Editing a nanobody against a Pantoea LprI family protein

The surface the binder covers is a mostly helical patch on a lysozyme inhibitor LprI family protein from Pantoea, with aromatic and aliphatic side chains lying among polar and charged ones. The binder is a 125-residue nanobody. Every structure and binding outcome here is a prediction from a modelled interface, not a measurement.

Target sequence: MYGSQKKLGEQYAGIVVDTQRNWLKFRDGQCHLEAFAAKEGSNPYDFTTNLCIYRMDTERTAVLKLLPY

Starting nanobody: QVQLVESGGGSVQAGGSLRLSCAASGYTVSTNINGWFRQAPGKEREGVAALVAPANLYYYADSVKGRFTVSLDNAKNTVYLQMNSLKPEDTALYYCAATSNYYFTPTTSRNIDYWGQGTQVTVSA

In silico complex, binder last:
Amino acid sequence: MYGSQKKLGEQYAGIVVDTQRNWLKFRDGQCHLEAFAAKEGSNPYDFTTNLCIYRMDTERTAVLKLLPY
Amino acid sequence: QVQLVESGGGSVQAGGSLRLSCAASGYTVSTNINGWFRQAPGKEREGVAALVAPANLYYYADSVKGRFTVSLDNAKNTVYLQMNSLKPEDTALYYCAATSNYYFTPTTSRNIDYWGQGTQVTVSA
């Protein structure tokens, strides 16, 4: 019984870690797309990239707070 | 109702300074995106500077970087544009802009919720 509960908790944590790694890849790709029209390294590119990262991280934090556990 | 009221424009000789103010009512500057755009006769409107206060993010066009500074005063709910070392090519109608849309891009006027009426800046040689 105790080992079954611990294994389920480890499975949940593993899913969270994998999900977050995939989400980071998605975020980085999305922000590259949003900044794509600007020259890499330019002021507009840097600003657009950083605003996109801030927005997506803020939204993701709110979603993660809704998860059980 | 949201209102943005610019002030501080005028005529100045090259090398001079001006400070533009954008007094806001109906929204809070410290929790939103605030920007300055300008349009010279015969040219398209261009983004000059922006501040995303919650993210502590700043934008300056290459043509004004190092000369212009955007800032805000929370107590007065006002956004400023300090313009130093002014050049004749800075002559334009300057607009303050505001949005809560984080798809905002500073090089275009897309995704802007509110605009001021504009204040004229004229820089003589």
């Amino acid at each position: 019984m105790y080992g079954s509960q611990k294994k389920l908790g480890e499975q949940y944590a593993g899913i969270v870690v994998d999900t977050q790694r995939n989400w980071l890849k998605f975020r980085d790709g999305q922000c590259h797309l949003e900044a794509f029209a600007a020259k890499e390294g330019s002021n507009p590119y840097d600003f657009t990239t950083n605003l996109c990262i801030y927005r997506m991280d803020t939204e993701r934090t709110a979603v993660l707070k809704l998860l059980p556990y | 109702q949201v209102q943005l009221v610019e002030s501080g424009g005028g005529s100045v000789q090259a090398g001079g300074s001006l400070r533009l103010s954008c007094a806001a009512s109906g929204y809070t500057v410290s929790t939103n995106i605030n920007g300055w755009f300008r349009q010279a006769p015969g040219k398209e409107r261009e983004g000059v500077a922006a501040l995303v206060a919650p993210a502590n993010l700043y934008y300056y066009a290459d043509s004004v970087k190092g000369r212009f500074t955007v800032s805000l005063d929370n107590a007065k709910n006002t956004v400023y544009l300090q313009m130093n070392s002014l050049k004749p090519e800075d002559t334009a109608l300057y607009y303050c802009a505001a949005t809560s849309n984080y798809y905002f891009t500073p090089t275009t006027s897309r995704n802007i919720d509110y605009w001021g009426q504009g204040t004229q800046v004229t820089v003589s040689a």

Numbering is sequential along each chain, not by an antibody scheme, and edits always refer to the binder. At the start, its CDR2 and CDR3 loops meet around the target's Phe47 and Leu51, while framework residues Tyr60, Asp62 and Lys65 hydrogen-bond to the target's Asn43.

In round 1, the Pro54→Ala + Tyr58→Trp + Tyr102→Glu + Pro106→Val variant is predicted to bind worse than the start and is dropped. In CDR3, Tyr102 lies against the target's Leu51, Tyr54 and Arg55. Glutamate keeps only Arg55 and brings a negative charge near the target's Glu59. The other edited positions keep their contacts, so lost ring packing and charge repulsion are the likeliest causes.

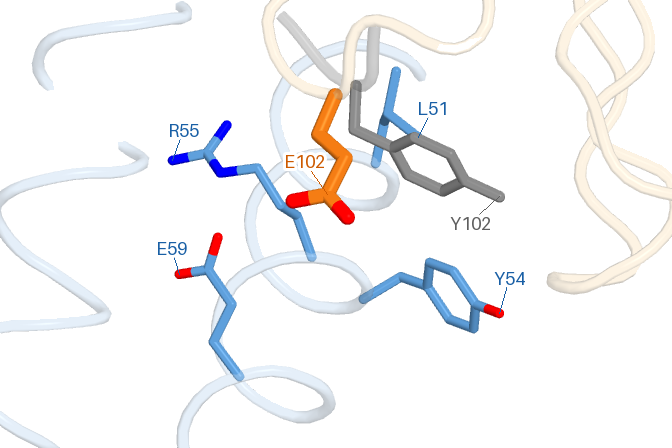
Tyr102→Glu beside the target's Leu51, Tyr54, Arg55 and Glu59, with the old side chain gray, the new one orange and target residues blue. Only one of the repeated predictions is pictured each time, with dashes for its possible hydrogen bonds; the discussion ignores those that don't recur across predictions.

In round 2, Pro54→Lys + Phe104→Ile yields a binder predicted to grip more firmly than the start, and it becomes the best design so far. Position 104 in CDR3 moves from the target's Phe47 to Leu51, which CDR1's Ile33 now also reaches, while Tyr103 leaves the target's Glu34. Lys54 in CDR2 only grazes the target, as proline did. The branched isoleucine may let the loops settle better around Leu51, though neither edit is tested alone.

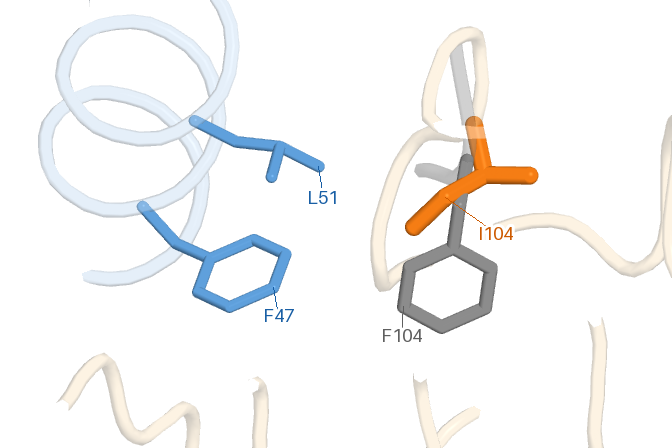
Phe104→Ile with the target's Phe47 and Leu51.

In round 3, predicted binding strength for the Tyr102→Glu + Pro106→Phe variant is lower than for the best design so far. Glu102 retains tyrosine's backbone hydrogen bond and side-chain contact with the target's Arg55 but gives up Leu51 and Tyr54. Phe106 keeps the target's Phe47 and loses Pro44. The binder's Leu57 and Ile104 also shed hydrophobic contacts, which Tyr103's return to Glu34 apparently cannot offset.

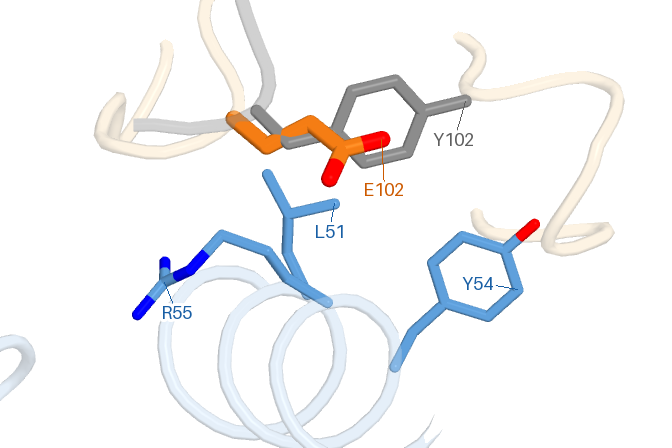
Tyr102→Glu with the target's Leu51, Tyr54 and Arg55.

In round 4, versus the best design so far, Tyr102→Gly + Thr107→Lys is predicted to bind far worse. No reliable bound arrangement emerges, so new contacts cannot be read. Glycine removes the ring that covers the target's Leu51 and Tyr54, and lysine puts a long, charged chain where CDR3's threonine meets the target's Pro44. Either could be responsible.

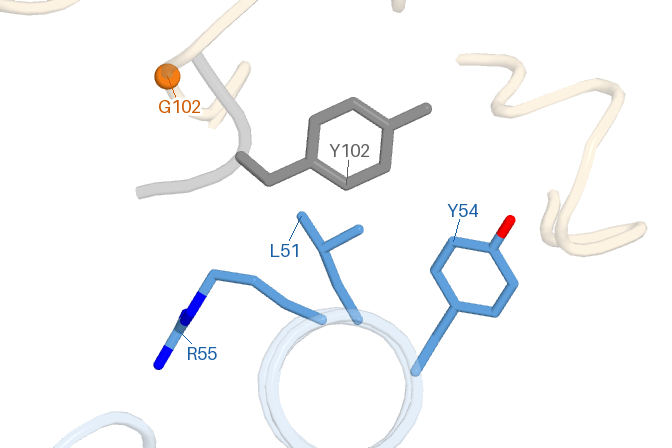
Tyr102→Gly laid onto the earlier design's pose, with the target's Leu51, Tyr54 and Arg55.

In round 5, the Asn32→Tyr + Val52→Ala + Tyr103→Ser + Ser109→Pro variant is predicted to bind better and is kept as the best design so far. The contacts do not explain the gain. Ala52 in CDR2 only brushes the target's Phe47 and Leu51, where valine sat snugly. Ser103 gives up tyrosine's packing against the target's Arg55 and its hydrogen bond to Glu59, and the binder's Lys65 lets go of Asn43. Positions 32 and 109 make no lasting target contact. Smaller side chains may relieve crowding, or proline may stiffen CDR3.

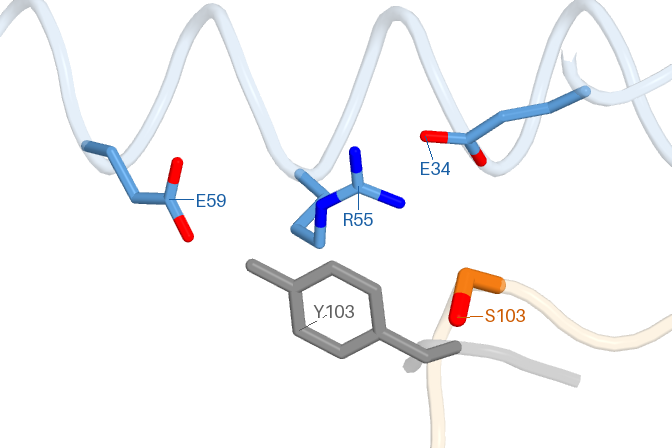
Tyr103→Ser with the target's Glu34, Arg55 and Glu59.

In round 6, Lys54→Gly + Tyr58→His + Tyr59→Leu + Tyr102→Trp yields a binder expected to grip far less firmly than the best design so far, with no dependable placement on the target. Positions 54 and 58 are peripheral, but CDR2's Tyr59 spans the target's Asn43, Pro44 and Phe47. Leucine lacks its flat face, and tryptophan may be too broad for the site of Tyr102. Both ends of the interface may therefore be disturbed.

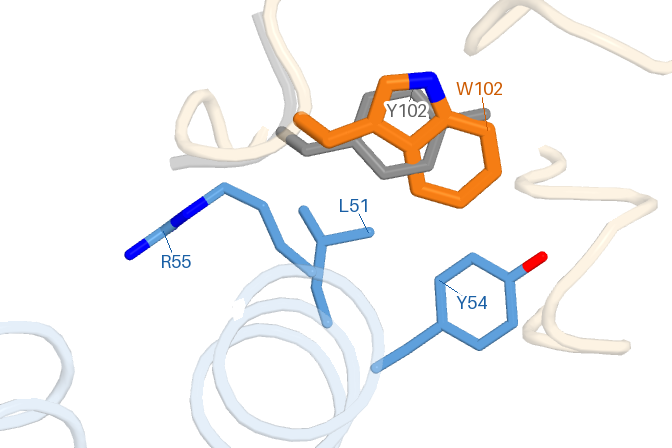
Tyr102→Trp with the target's Leu51, Tyr54 and Arg55.

In round 7, computed binding strength for the Ala50→Asp + Tyr102→Asp variant is far lower than for the best design so far, and the complex is too uncertain to inspect. Ala50 in CDR2 sits at the edge of the target's Phe47, where a carboxylate could be costly to bury. Asp102 might attract the target's Arg55, but it is poorly suited to replacing a ring over Leu51 and Tyr54.

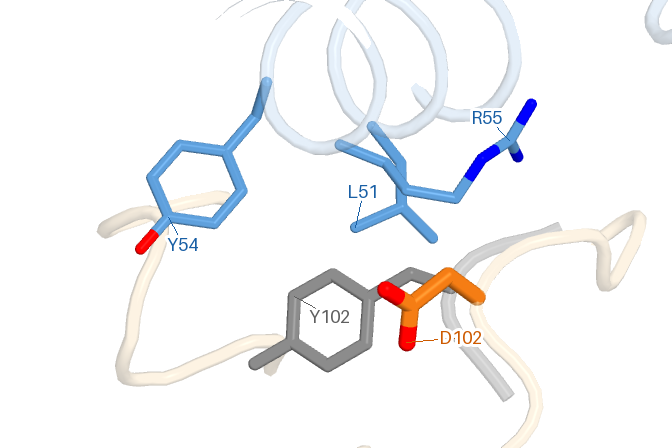
Tyr102→Asp with the target's Leu51, Tyr54 and Arg55.

In round 8, versus the best design so far, Ala52→Val + Lys54→Pro + Ser103→Tyr + Ile104→Phe is predicted to bind worse. All four edits restore starting residues. Val52 and Phe104 both press against the target's Phe47 and Leu51, Tyr103 reaches Glu34 and Arg55, and Lys65 regains its bond to Asn43. More contact thus fails to help, for no visible reason. Since Tyr32 and Pro109 remain, those two alone do not reproduce the accumulated gain.

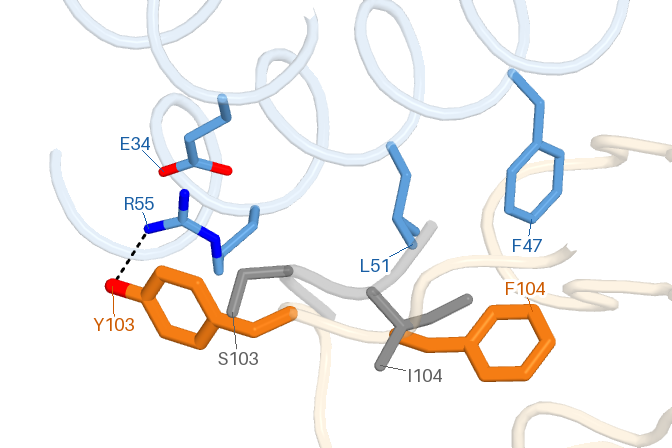
Ile104→Phe and Ser103→Tyr with the target's Glu34, Phe47, Leu51 and Arg55.

In round 9, the Ala55→Val + Thr107→Ile variant is predicted to bind far worse than the best design so far and is dropped. It finds no trustworthy docking position. CDR2's Ala55 rests against the target's Tyr54, and Thr107 against its Pro44. Both replacements are larger and hydrophobic, so one or both sites may simply lack room.

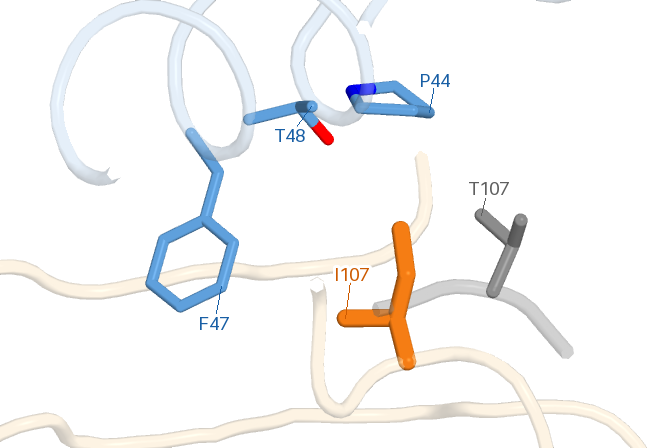
Thr107→Ile with the target's Pro44, Phe47 and Thr48.

In round 10, Ala52→Asp + Ser103→Gly yields a binder modelled to grip far less firmly than the best design so far. Asp52 puts a charge against the target's nonpolar Leu51, while Gly103, like serine, hardly reaches the target. The binder's Ala50 gains contact with Phe47, but Tyr102 loses the target's Tyr54 and its backbone bond to Arg55, and Ile104 leaves Leu51. A buried charge, a floppier CDR3 or both could unseat these residues.

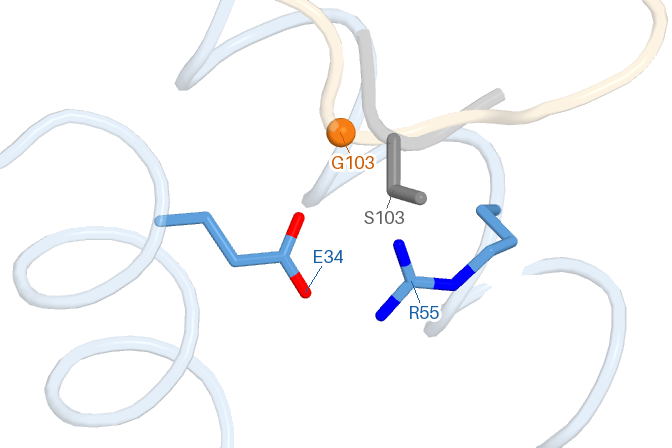
Ser103→Gly with the target's Glu34 and Arg55.

In round 11, predicted binding strength for the Tyr102→His + Pro106→Lys variant is far lower than for the best design so far. The smaller, more polar histidine only skims the target's Leu51 and Arg55. Lys106 abandons proline's seat on the target's Pro44 and Phe47 for faint contact with Ala37 and Thr48, and Ile104 comes off Leu51. A new backbone hydrogen bond from the binder's Lys54 to the target's Tyr54 seems poor compensation for so much lost packing.

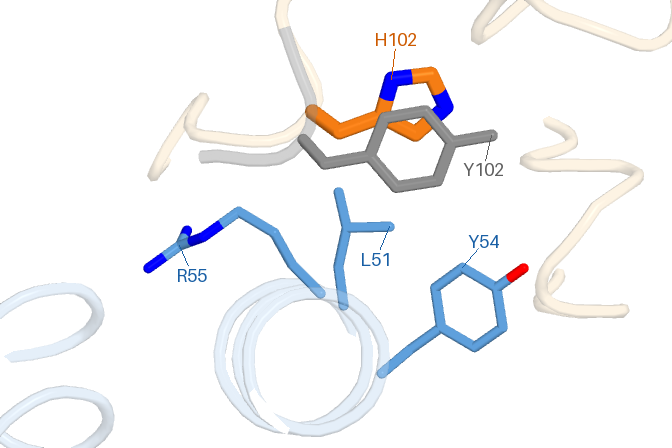
Tyr102→His with the target's Leu51, Tyr54 and Arg55.

In round 12, versus the best design so far, Ile33→Val + Tyr58→Asn + Tyr59→His + Tyr102→Val is expected to bind far worse, and no convincing complex forms. Every edit shrinks a side chain. Ile33 and Tyr102 cover the target's Leu51, and Tyr59 covers its Pro44 and Phe47, so thinner hydrophobic coverage is a plausible cause, though the edits cannot be separated.

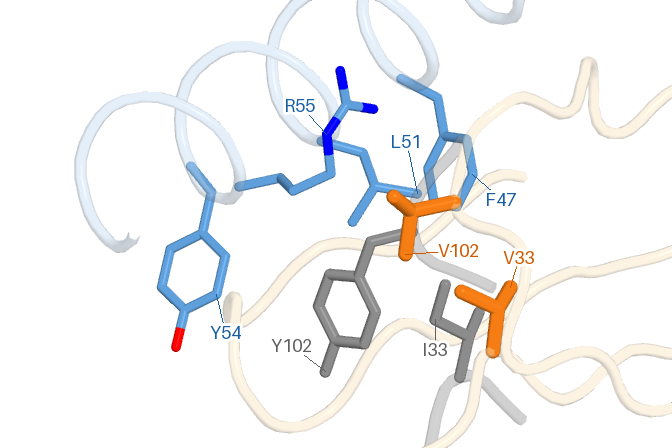
Tyr102→Val and Ile33→Val with the target's Phe47, Leu51, Tyr54 and Arg55.

In round 13, the Thr105→Ile + Ile112→Phe variant is predicted to bind better and is kept as the best design so far. In CDR3, Thr105 only brushes the target's Glu34 and Thr48, whereas isoleucine nestles against Ala38 and Thr48, whose methyl groups suit a nonpolar partner. The binder's Ile33 and Ala52 close onto Phe47, and the Ile104 backbone gains a hydrogen bond to Thr48. Position 112 stays off the target, making Ile105 the likelier contributor, although an indirect effect of Phe112 remains possible.

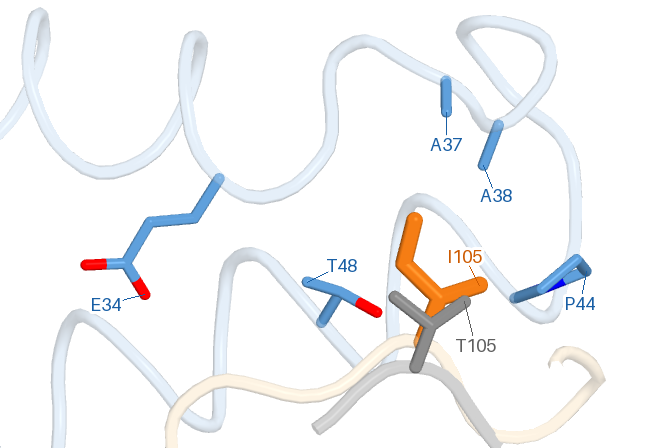
Thr105→Ile with the target's Glu34, Ala37, Ala38, Pro44 and Thr48.

In round 14, Tyr59→Phe + Ile104→His yields a binder predicted to grip less firmly than the best design so far. Phe59 preserves tyrosine's contacts with the target's Asn43, Pro44 and Phe47. His104 keeps the backbone bond to Thr48 but loses Leu51. That points to the missing aliphatic side chain, without ruling out a role for tyrosine's hydroxyl.

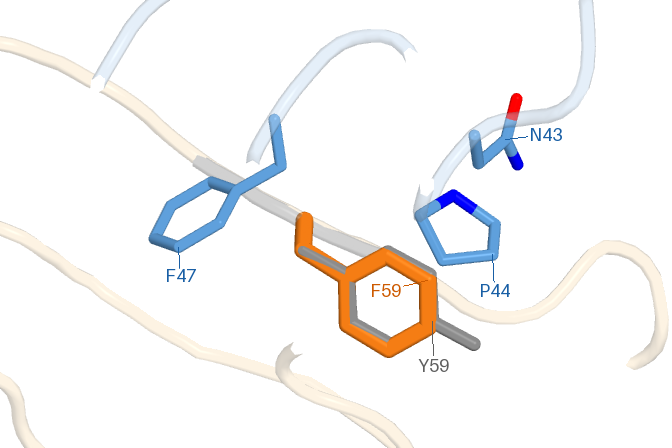
Tyr59→Phe with the target's Asn43, Pro44 and Phe47.

In round 15, modelled binding strength for the Ala50→Asp + Ser103→Asp variant is far lower than for the best design so far. Ser103 by now hydrogen-bonds to the target's Glu34; aspartate loses that bond and brings a like charge nearby. Asp50 presses against the target's Phe47, which gains contact with Ile104 but loses Ile33 and Ala52. The backbone bond from Ile104 to Thr48 also goes. Both carboxylates appear badly matched to their surroundings.

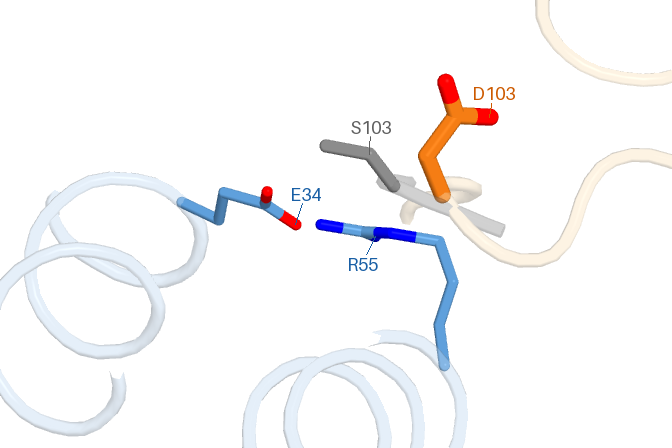
Ser103→Asp with the target's Glu34 and Arg55.

In round 16, versus the best design so far, Ala52→Asn + Leu57→Phe + Ser103→Tyr + Ile104→Tyr is predicted to bind far worse, leaving no credible bound structure. CDR2's Leu57 fits against the target's Phe47, Asn50 and Leu51, with Ala52 and Ile104 on the same hydrophobic patch. Adding three rings and a polar amide probably overcrowds the interface.

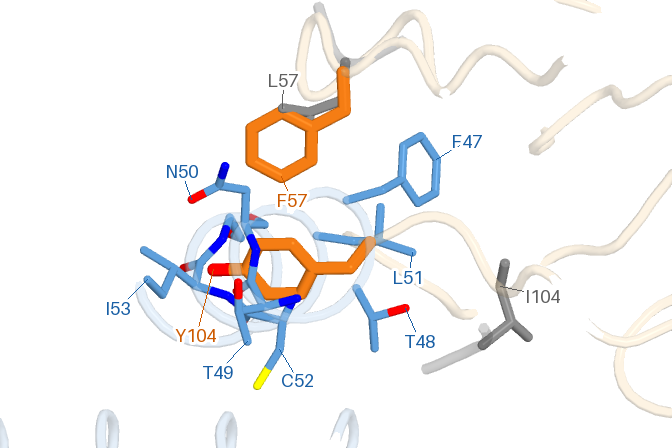
Ile104→Tyr and Leu57→Phe laid onto the earlier design's pose, with target residues including Phe47, Thr48, Asn50 and Leu51.

In round 17, the Ala52→Val + Ile105→Ser variant is predicted to bind worse than the best design so far and is dropped. Val52 adds the target's Leu51 to its Phe47 contact, but the binder's Ile33 loses Phe47. The short, polar Ser105 leaves the target's Ala38 and scarcely reaches Thr48. This fits a need for nonpolar bulk at 105, though valine may share the blame.

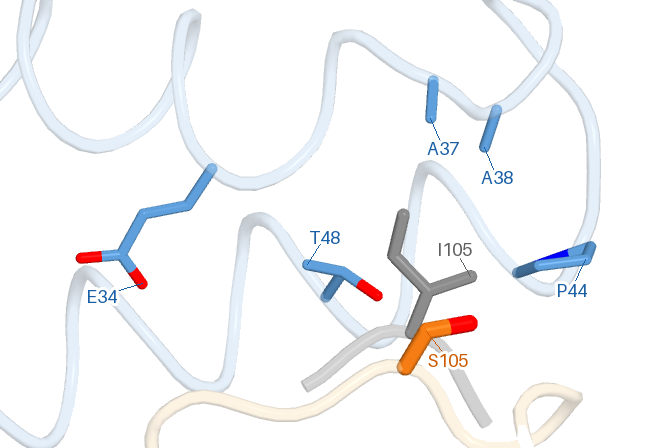
Ile105→Ser with the target's Glu34, Ala37, Ala38, Pro44 and Thr48.

In round 18, Ile105→Leu + Thr107→Trp yields a binder expected to grip less firmly than the best design so far. Leu105 holds the target's Thr48 but not Ala38, while Trp107 extends from Pro44 to Ala37 and Ala38. Centrally, Ile104 shifts from the target's Leu51 to Phe47, and Ile33 and Ala52 lose Phe47. The added contact at the rim seems to come at the expense of the central fit.

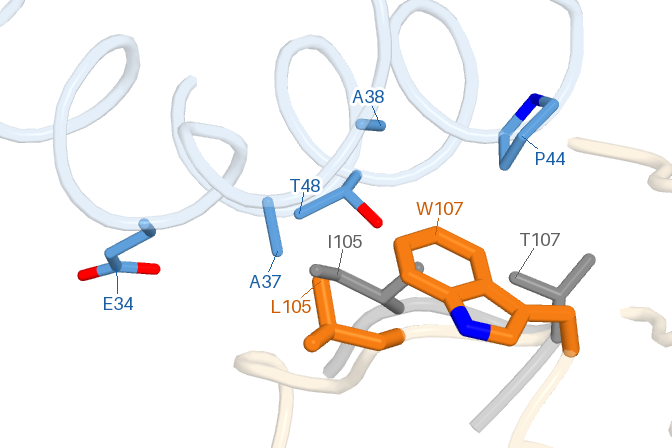
Ile105→Leu and Thr107→Trp with the target's Glu34, Ala37, Ala38, Pro44 and Thr48.

The best design overall comes from round 13 and carries Asn32→Tyr + Val52→Ala + Pro54→Lys + Tyr103→Ser + Phe104→Ile + Thr105→Ile + Ser109→Pro + Ile112→Phe. Its interface is modelled with confidence, and it is predicted to bind far better than the start.

Final nanobody: QVQLVESGGGSVQAGGSLRLSCAASGYTVSTYINGWFRQAPGKEREGVAALAAKANLYYYADSVKGRFTVSLDNAKNTVYLQMNSLKPEDTALYYCAATSNYSIIPTTPRNFDYWGQGTQVTVSA

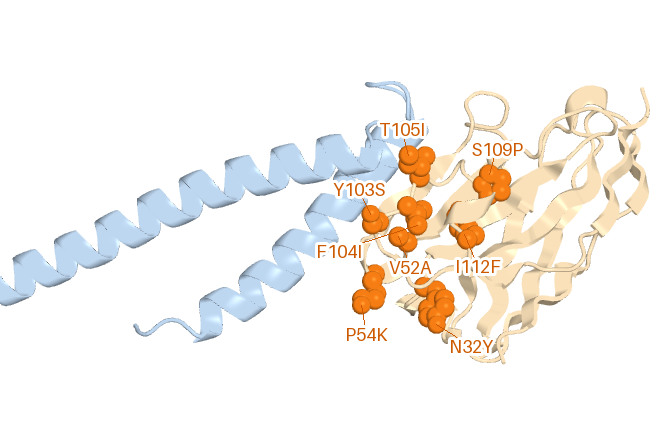
The whole final complex, with the target pale blue, the binder pale orange and side chains that differ from the start as orange spheres.

On this target, the predictions favor close, modestly sized nonpolar side chains around Phe47 and Leu51, supplied by the binder's Ile33, Ala52, Leu57 and Ile104. They favor tyrosine at binder position 102, across the target's Leu51, Tyr54 and Arg55; every variant replacing it fares worse, though always with other edits. The target's Pro44 and Phe47 suit an aromatic ring at binder position 59 and proline at 106, and its Ala38 and Thr48 suit isoleucine at 105. Small residues are preferred at binder positions 55, 103 and 107. Hydrogen bonds complete the fit: the binder's Tyr60 backbone and Asp62 to Asn43, Ser103 to Glu34, and the backbones of Tyr102 and Ile104 to Arg55 and Thr48.

The predictions argue against acidic residues at binder positions 50, 52, 102 and 103, lysine at 106 or 107, and added bulk that gains contacts while displacing the central ones. Because the edits come in groups, these preferences are best supported as a combination.